# Tuning a minibinder against a 2'-5' RNA ligase

The binder covers a patch of the Tersicoccus 2'-5' RNA ligase where an exposed strand runs beside a helix. The middle of this surface is largely nonpolar, with arginines around its rim.

Target sequence: MAAPAAGSLGVVITVPGPLAAQLHQWRASFGEPASGLVPPHVTILTHGLAGDDDPAMTAVAAVATRVEPFTVVLRGAGSFLPRSPVVYLRLTAGARECVELHEGILAAGIGSAAVFPYHPHVTLAQGVDQQALDEALIRFAGFAATFPARALGVFRAGETAWEQVGEVPLGG

Starting binder, 68 residues: GIRVAYMKYPASMDLDEVLERATETAERILRELNRRAKNGYWELPVIIAEPSEDGKHILVTAFFEEVN

The binder's second strand pairs with the target's strand through backbone hydrogen bonds, from binder Ile47 to target Thr146 and from binder Ala49 to target Ala144. Its first helix and third strand add side-chain contacts.

All structures and binding changes here come from a model's predictions, not from measurement. Each variant is built on and compared with the template, the best design so far.

## 1. Glu43→Arg

Binder Glu43, on the second strand, forms a salt bridge with target Arg150. What happens when its charge is reversed?

Result: Predicted binding is about the same. Two positive groups now sit close together, so the salt bridge may contribute little, as is common where water screens charges. The template stays.

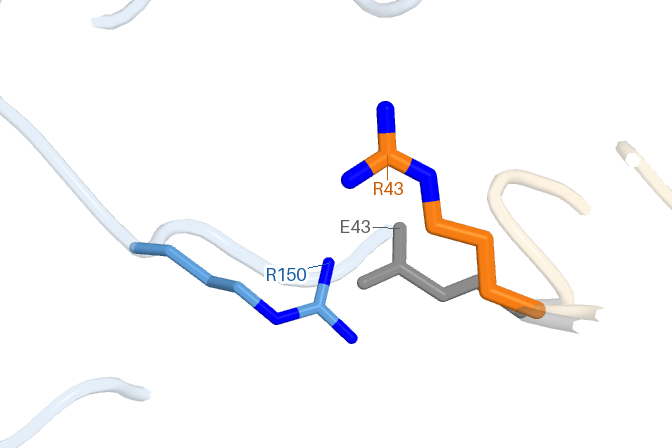
Glu43→Arg beside target Arg150, with the old side chain gray, the new one orange and the target's residues blue. In every panel, a dashed line is a polar contact in that particular model; the discussion ignores those that don't recur across predictions.

## 2. Leu19→Val and Val46→His

Suppose the binder's first helix takes a smaller side chain at 19, and its second strand a polar ring at 46. How does the pair fare?

Result: The modelled interface deteriorates sharply. In the template, binder Leu19 rests on target Ala144, and Val46 on target Pro16, Pro18 and Leu19. The variant has no reliable placement, so neither mutation can be singled out, and both are dropped.

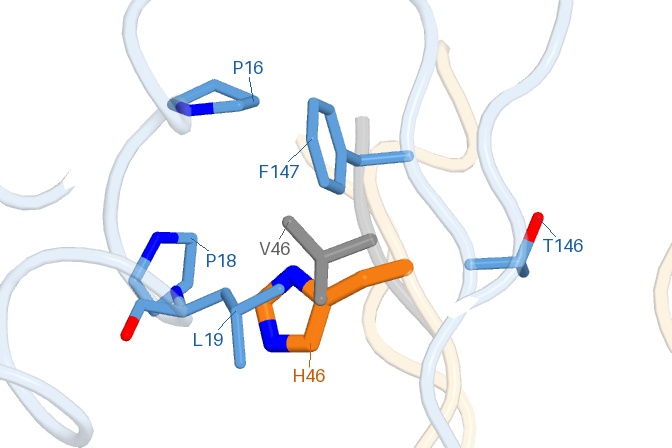
Val46→His with target Pro16, Pro18, Leu19, Thr146 and Phe147.

## 3. Leu19→Phe

What if binder Leu19 alone becomes larger and aromatic?

Result: The calculation strongly disfavors it, finding no convincing way to seat the binder. The space against target Ala144 may be too tight for a rigid ring. Leucine remains.

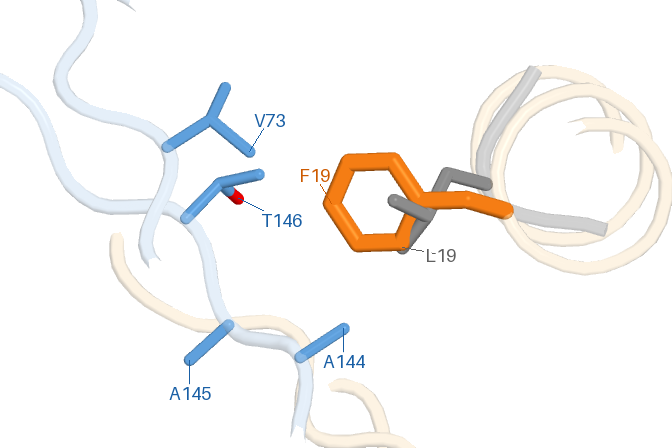
Binder Leu19→Phe with target Val73, Ala144, Ala145 and Thr146.

## 4. Ile47→Gln

Binder Ile47 pairs with target Thr146 through its backbone. What does a polar side chain do here?

Result: It is predicted to weaken binding. Glutamine keeps the backbone bond and adds another hydrogen bond to Thr146, but this may not repay the loss of a branched side chain that suits a strand. Isoleucine is kept.

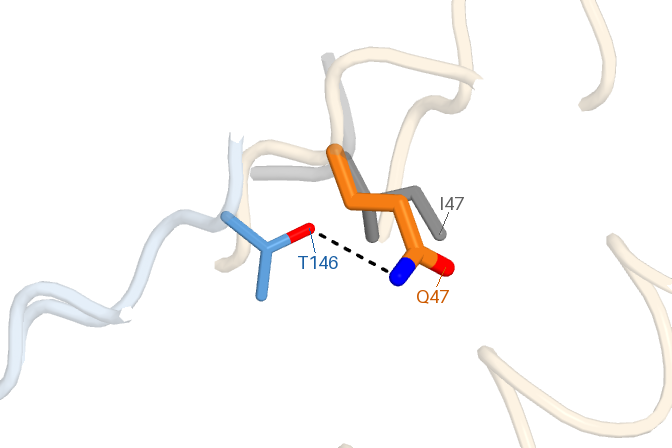
Ile47→Gln beside target Thr146.

## 5. Phe63→Asn

On the binder's third strand, Phe63 lies against target Pro18. How does a small amide compare?

Result: The variant is predicted to bind more tightly. Asn63 still touches Pro18, while binder Leu44 gains contact with target Pro148, Val46 meets target Phe147, and Glu50 hydrogen-bonds to target Gln22. The benefit may therefore be indirect, through how the second strand settles. This becomes the template.

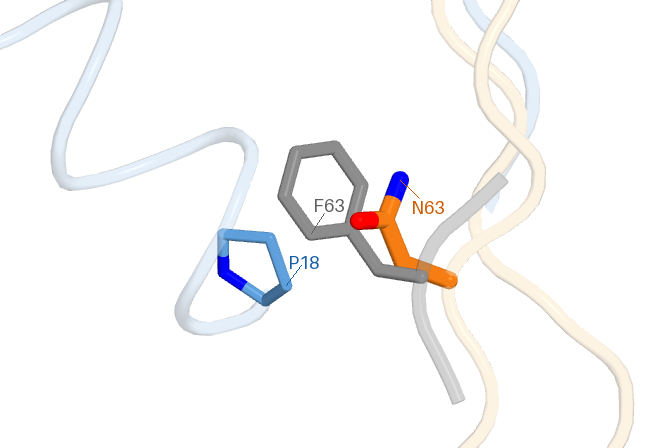
Phe63→Asn beside target Pro18.

## 6. Ile47→Tyr

How does an aromatic side chain fare at binder position 47?

Result: It is computed to be highly unfavorable and is discarded. The template's pairing with target Thr146 gives way to an uncertain pose. Bulk could be the cause, but there are no trustworthy contacts to show it.

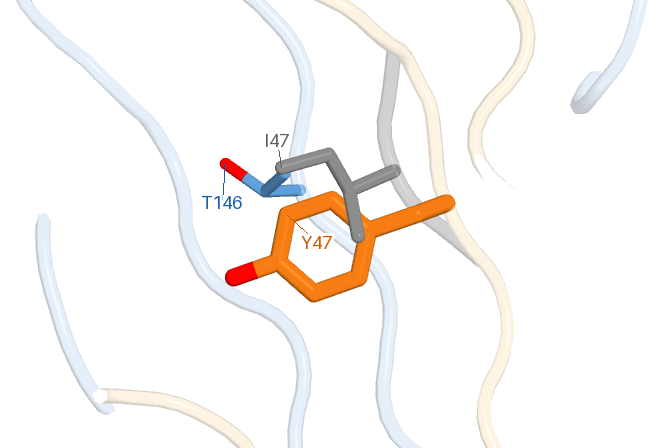
Ile47→Tyr beside target Thr146.

## 7. Asp16→Thr

Asp16, in the binder's first helix, forms a salt bridge with target Arg75. Does its charge matter?

Result: The modelled interface holds about level. Threonine hydrogen-bonds to Arg75, which suggests that a neutral polar partner can serve. The template keeps aspartate.

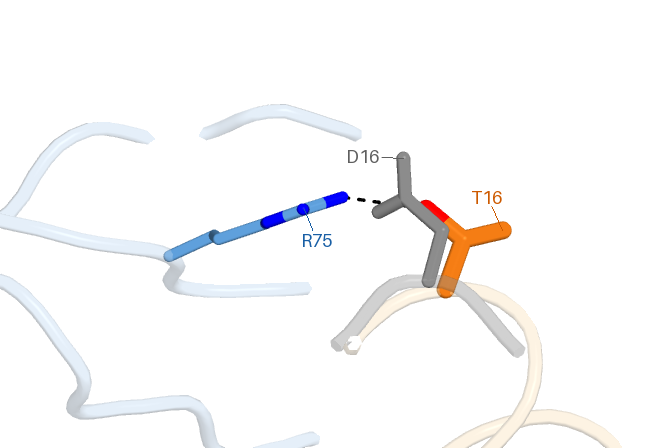
Asp16→Thr beside target Arg75.

## 8. Pro45→Met

Pro45, in the binder's second strand, only grazes target Thr146, Phe147 and Pro148. What does methionine change?

Result: The calculation strongly favors it. Met45 reaches target Pro16, binder Val46 picks up contacts with target Pro18 and Leu19, and Ile47 settles against target Thr146. Binder Leu44 and Ala49 lose their packing against target Pro148 and Ala144, respectively. Proline restricts the backbone, so replacing it plausibly relaxes the strand while adding nonpolar reach. Met45 joins Asn63 in the template.

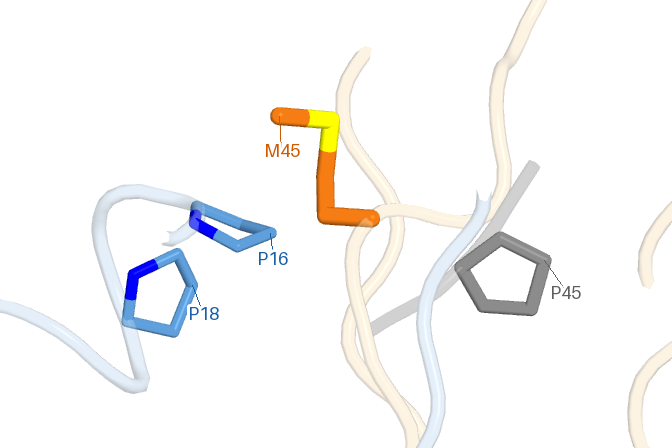
Pro45→Met with target Pro16 and Pro18, the old binder superimposed on the new pose.

## 9. Glu65→Asp

What follows from shortening Glu65, on the binder's third strand, by one carbon?

Result: The calculation is largely indifferent. Glutamate merely brushes target Pro18 and aspartate makes no lasting contact, so little seems to be at stake. The template is unchanged.

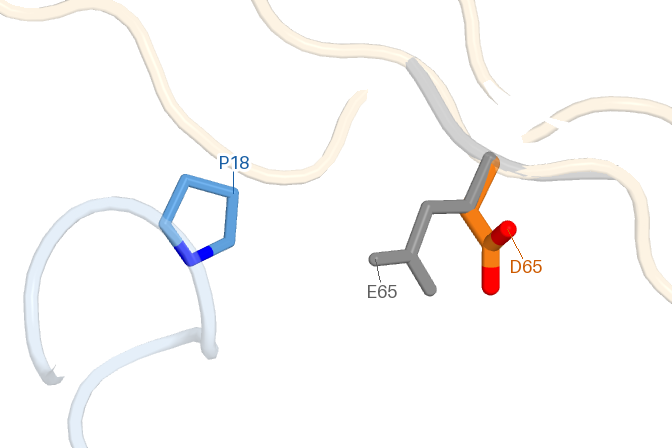
Glu65→Asp with target Pro18.

## 10. Ile48→Ser

Binder Ile48, on the pairing strand, sits against target Leu19 and Phe143. What if it becomes small and polar?

Result: The variant is predicted to bind more weakly. Serine touches target Phe143 and Ala145 but no longer Leu19, and binder Glu50 loses its hydrogen bond to target Gln22. A hydroxyl probably covers this hydrophobic patch poorly. Ile48 stays.

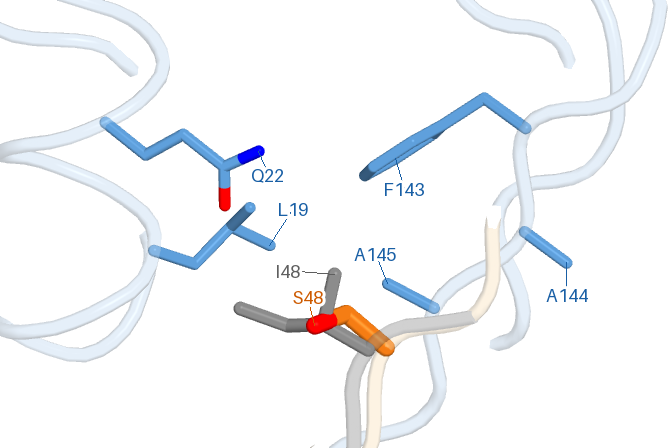
Ile48→Ser with target Leu19, Gln22, Phe143, Ala144 and Ala145.

## 11. Ile47→Asn

With Met45 in place, how does a short amide do at binder position 47?

Result: It is predicted to weaken binding greatly. Asparagine keeps the backbone bond to target Thr146 but trades packing there for a hydrogen bond. Binder Ala49 regains packing with target Ala144, yet Val46 leaves target Pro16, and Glu50 loses its links to target Gln22 and Arg139. Asparagine's low preference for strands may unsettle the whole segment. It is not kept.

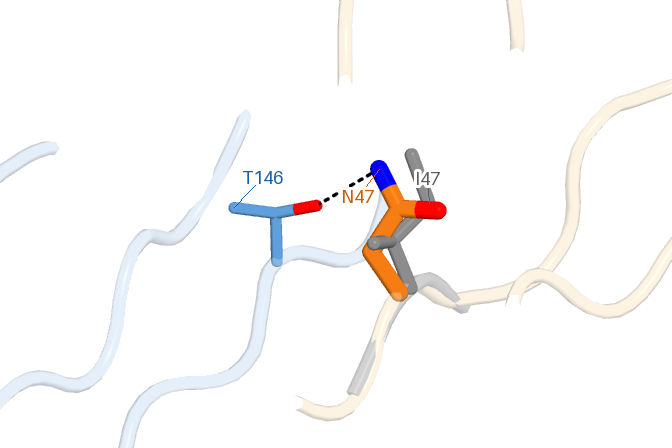
Ile47→Asn beside target Thr146.

## 12. Ile48→Val

What if binder Ile48 shrinks but stays branched and nonpolar?

Result: Computed binding hardly moves. Valine loses target Leu19 and keeps Phe143. Serine also lost Leu19, so nonpolar character or strand preference seems to matter more than that contact. The template retains isoleucine.

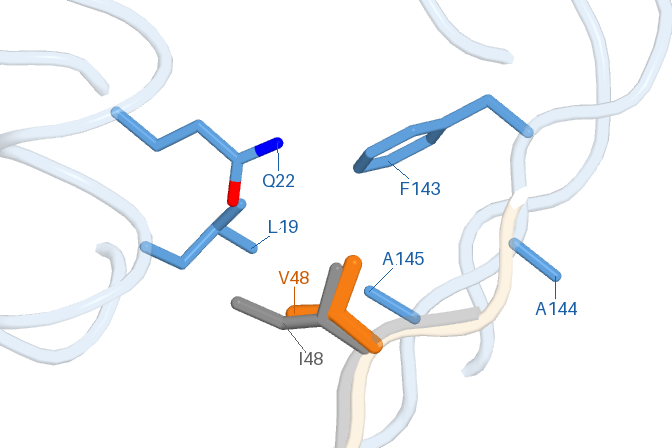
Ile48→Val with target Leu19, Gln22, Phe143, Ala144 and Ala145.

## 13. Leu15→Ile and Met45→Phe

Both mutations, in the binder's first helix and second strand, exchange one hydrophobic shape for another. How much does shape count?

Result: The pair is strongly disfavored by the calculation. In the template, Leu15 contacts target Arg75 and Ala144, and Met45 contacts target Pro16, but the variant cannot be placed with confidence. Isoleucine may suit the helix less well, or the ring may crowd the target; the effects cannot be separated. Neither is adopted.

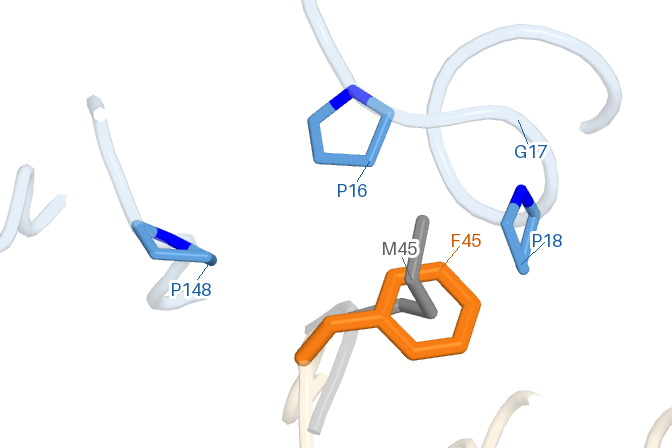
Met45→Phe with target Pro16, Gly17, Pro18 and Pro148.

## 14. Glu43→Arg and Asn63→Tyr

What happens when the binder's charge reversal at 43 accompanies an aromatic ring at 63?

Result: The modelled interface improves. Arg43 gives up the salt bridge and lies against target Arg150 despite their like charges, while Tyr63 maintains contact with target Pro18. Binder Leu44 gains a backbone hydrogen bond to Arg150, and Ala49 again packs against target Ala144. These additions may explain the gain, though neither mutation is tested alone on this template. Both are carried forward.

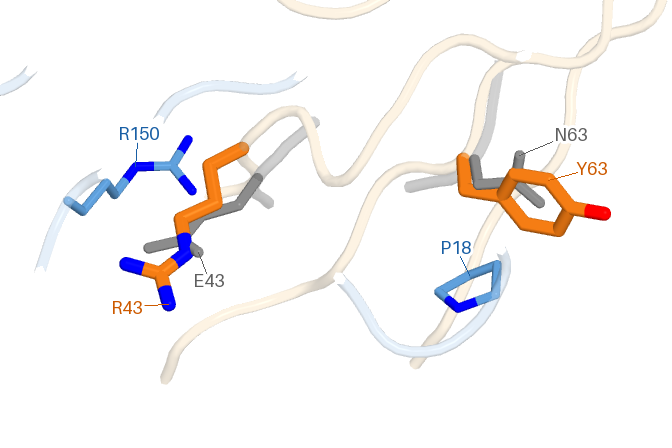
Glu43→Arg and Asn63→Tyr with target Pro18 and Arg150.

## 15. Asp16→Thr

Does threonine at binder position 16 behave differently on this template?

Result: Predicted binding is again essentially unchanged. A hydrogen bond replaces the salt bridge to target Arg75, apparently an even trade. Asp16 remains.

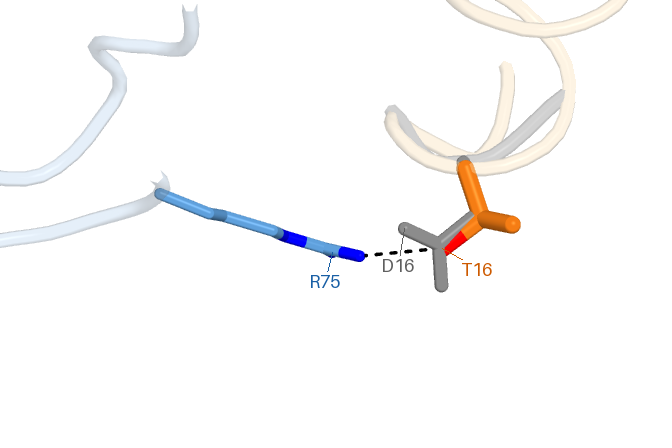
Asp16→Thr beside target Arg75.

## 16. Tyr63→Phe

What does removing the hydroxyl from binder Tyr63 do?

Result: The mutation is computed to be roughly neutral. Either ring rests on target Pro18, so the hydroxyl appears dispensable. The earlier preference for asparagine over phenylalanine may depend on the surrounding sequence, since the Pro18 contact does not explain it. Tyr63 stays.

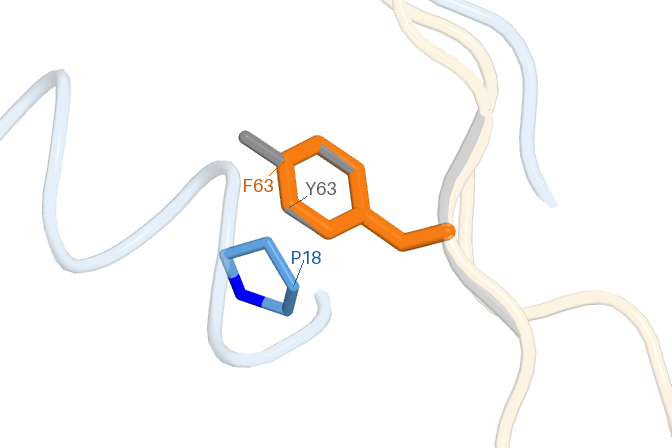
Tyr63→Phe beside target Pro18.

## What this target wants

The best design is variant 14, which differs from the start by Glu43→Arg, Pro45→Met and Phe63→Tyr. Its interface is modelled with confidence, and it is predicted to bind far more tightly than the starting binder.

Final sequence: GIRVAYMKYPASMDLDEVLERATETAERILRELNRRAKNGYWRLMVIIAEPSEDGKHILVTAYFEEVN

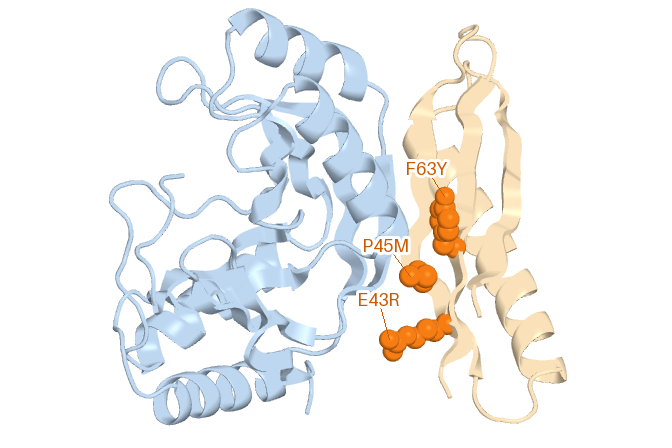
The final complex, with the target pale blue, the binder pale orange and the side chains that differ from the start as orange spheres.

The predictions favor a binder strand that pairs with target Ala144 and Thr146 and carries nonpolar side chains from 45 to 48. They prefer methionine to proline at 45, and isoleucine to glutamine, asparagine or tyrosine at 47. Isoleucine or valine serves at 48, against target Phe143. Binder Val46 covers target Pro16, Pro18, Leu19 and Phe147, while the binder's helical Leu15 and Leu19 cover target Ala144. Every variant altering these three binder residues is strongly disfavored, although only Leu19→Phe is tested alone.

At the rim, the predictions are more permissive. Binder position 16 accepts aspartate or threonine, 43 either charge, 65 either acid, and 63 tyrosine or phenylalanine in the final setting. Binder Glu50 reaches target Gln22 and Arg139 but is never varied. What the calculations advise against is an aromatic ring at binder position 19 or 47, and a polar side chain at 47 or 48, even when it adds a hydrogen bond.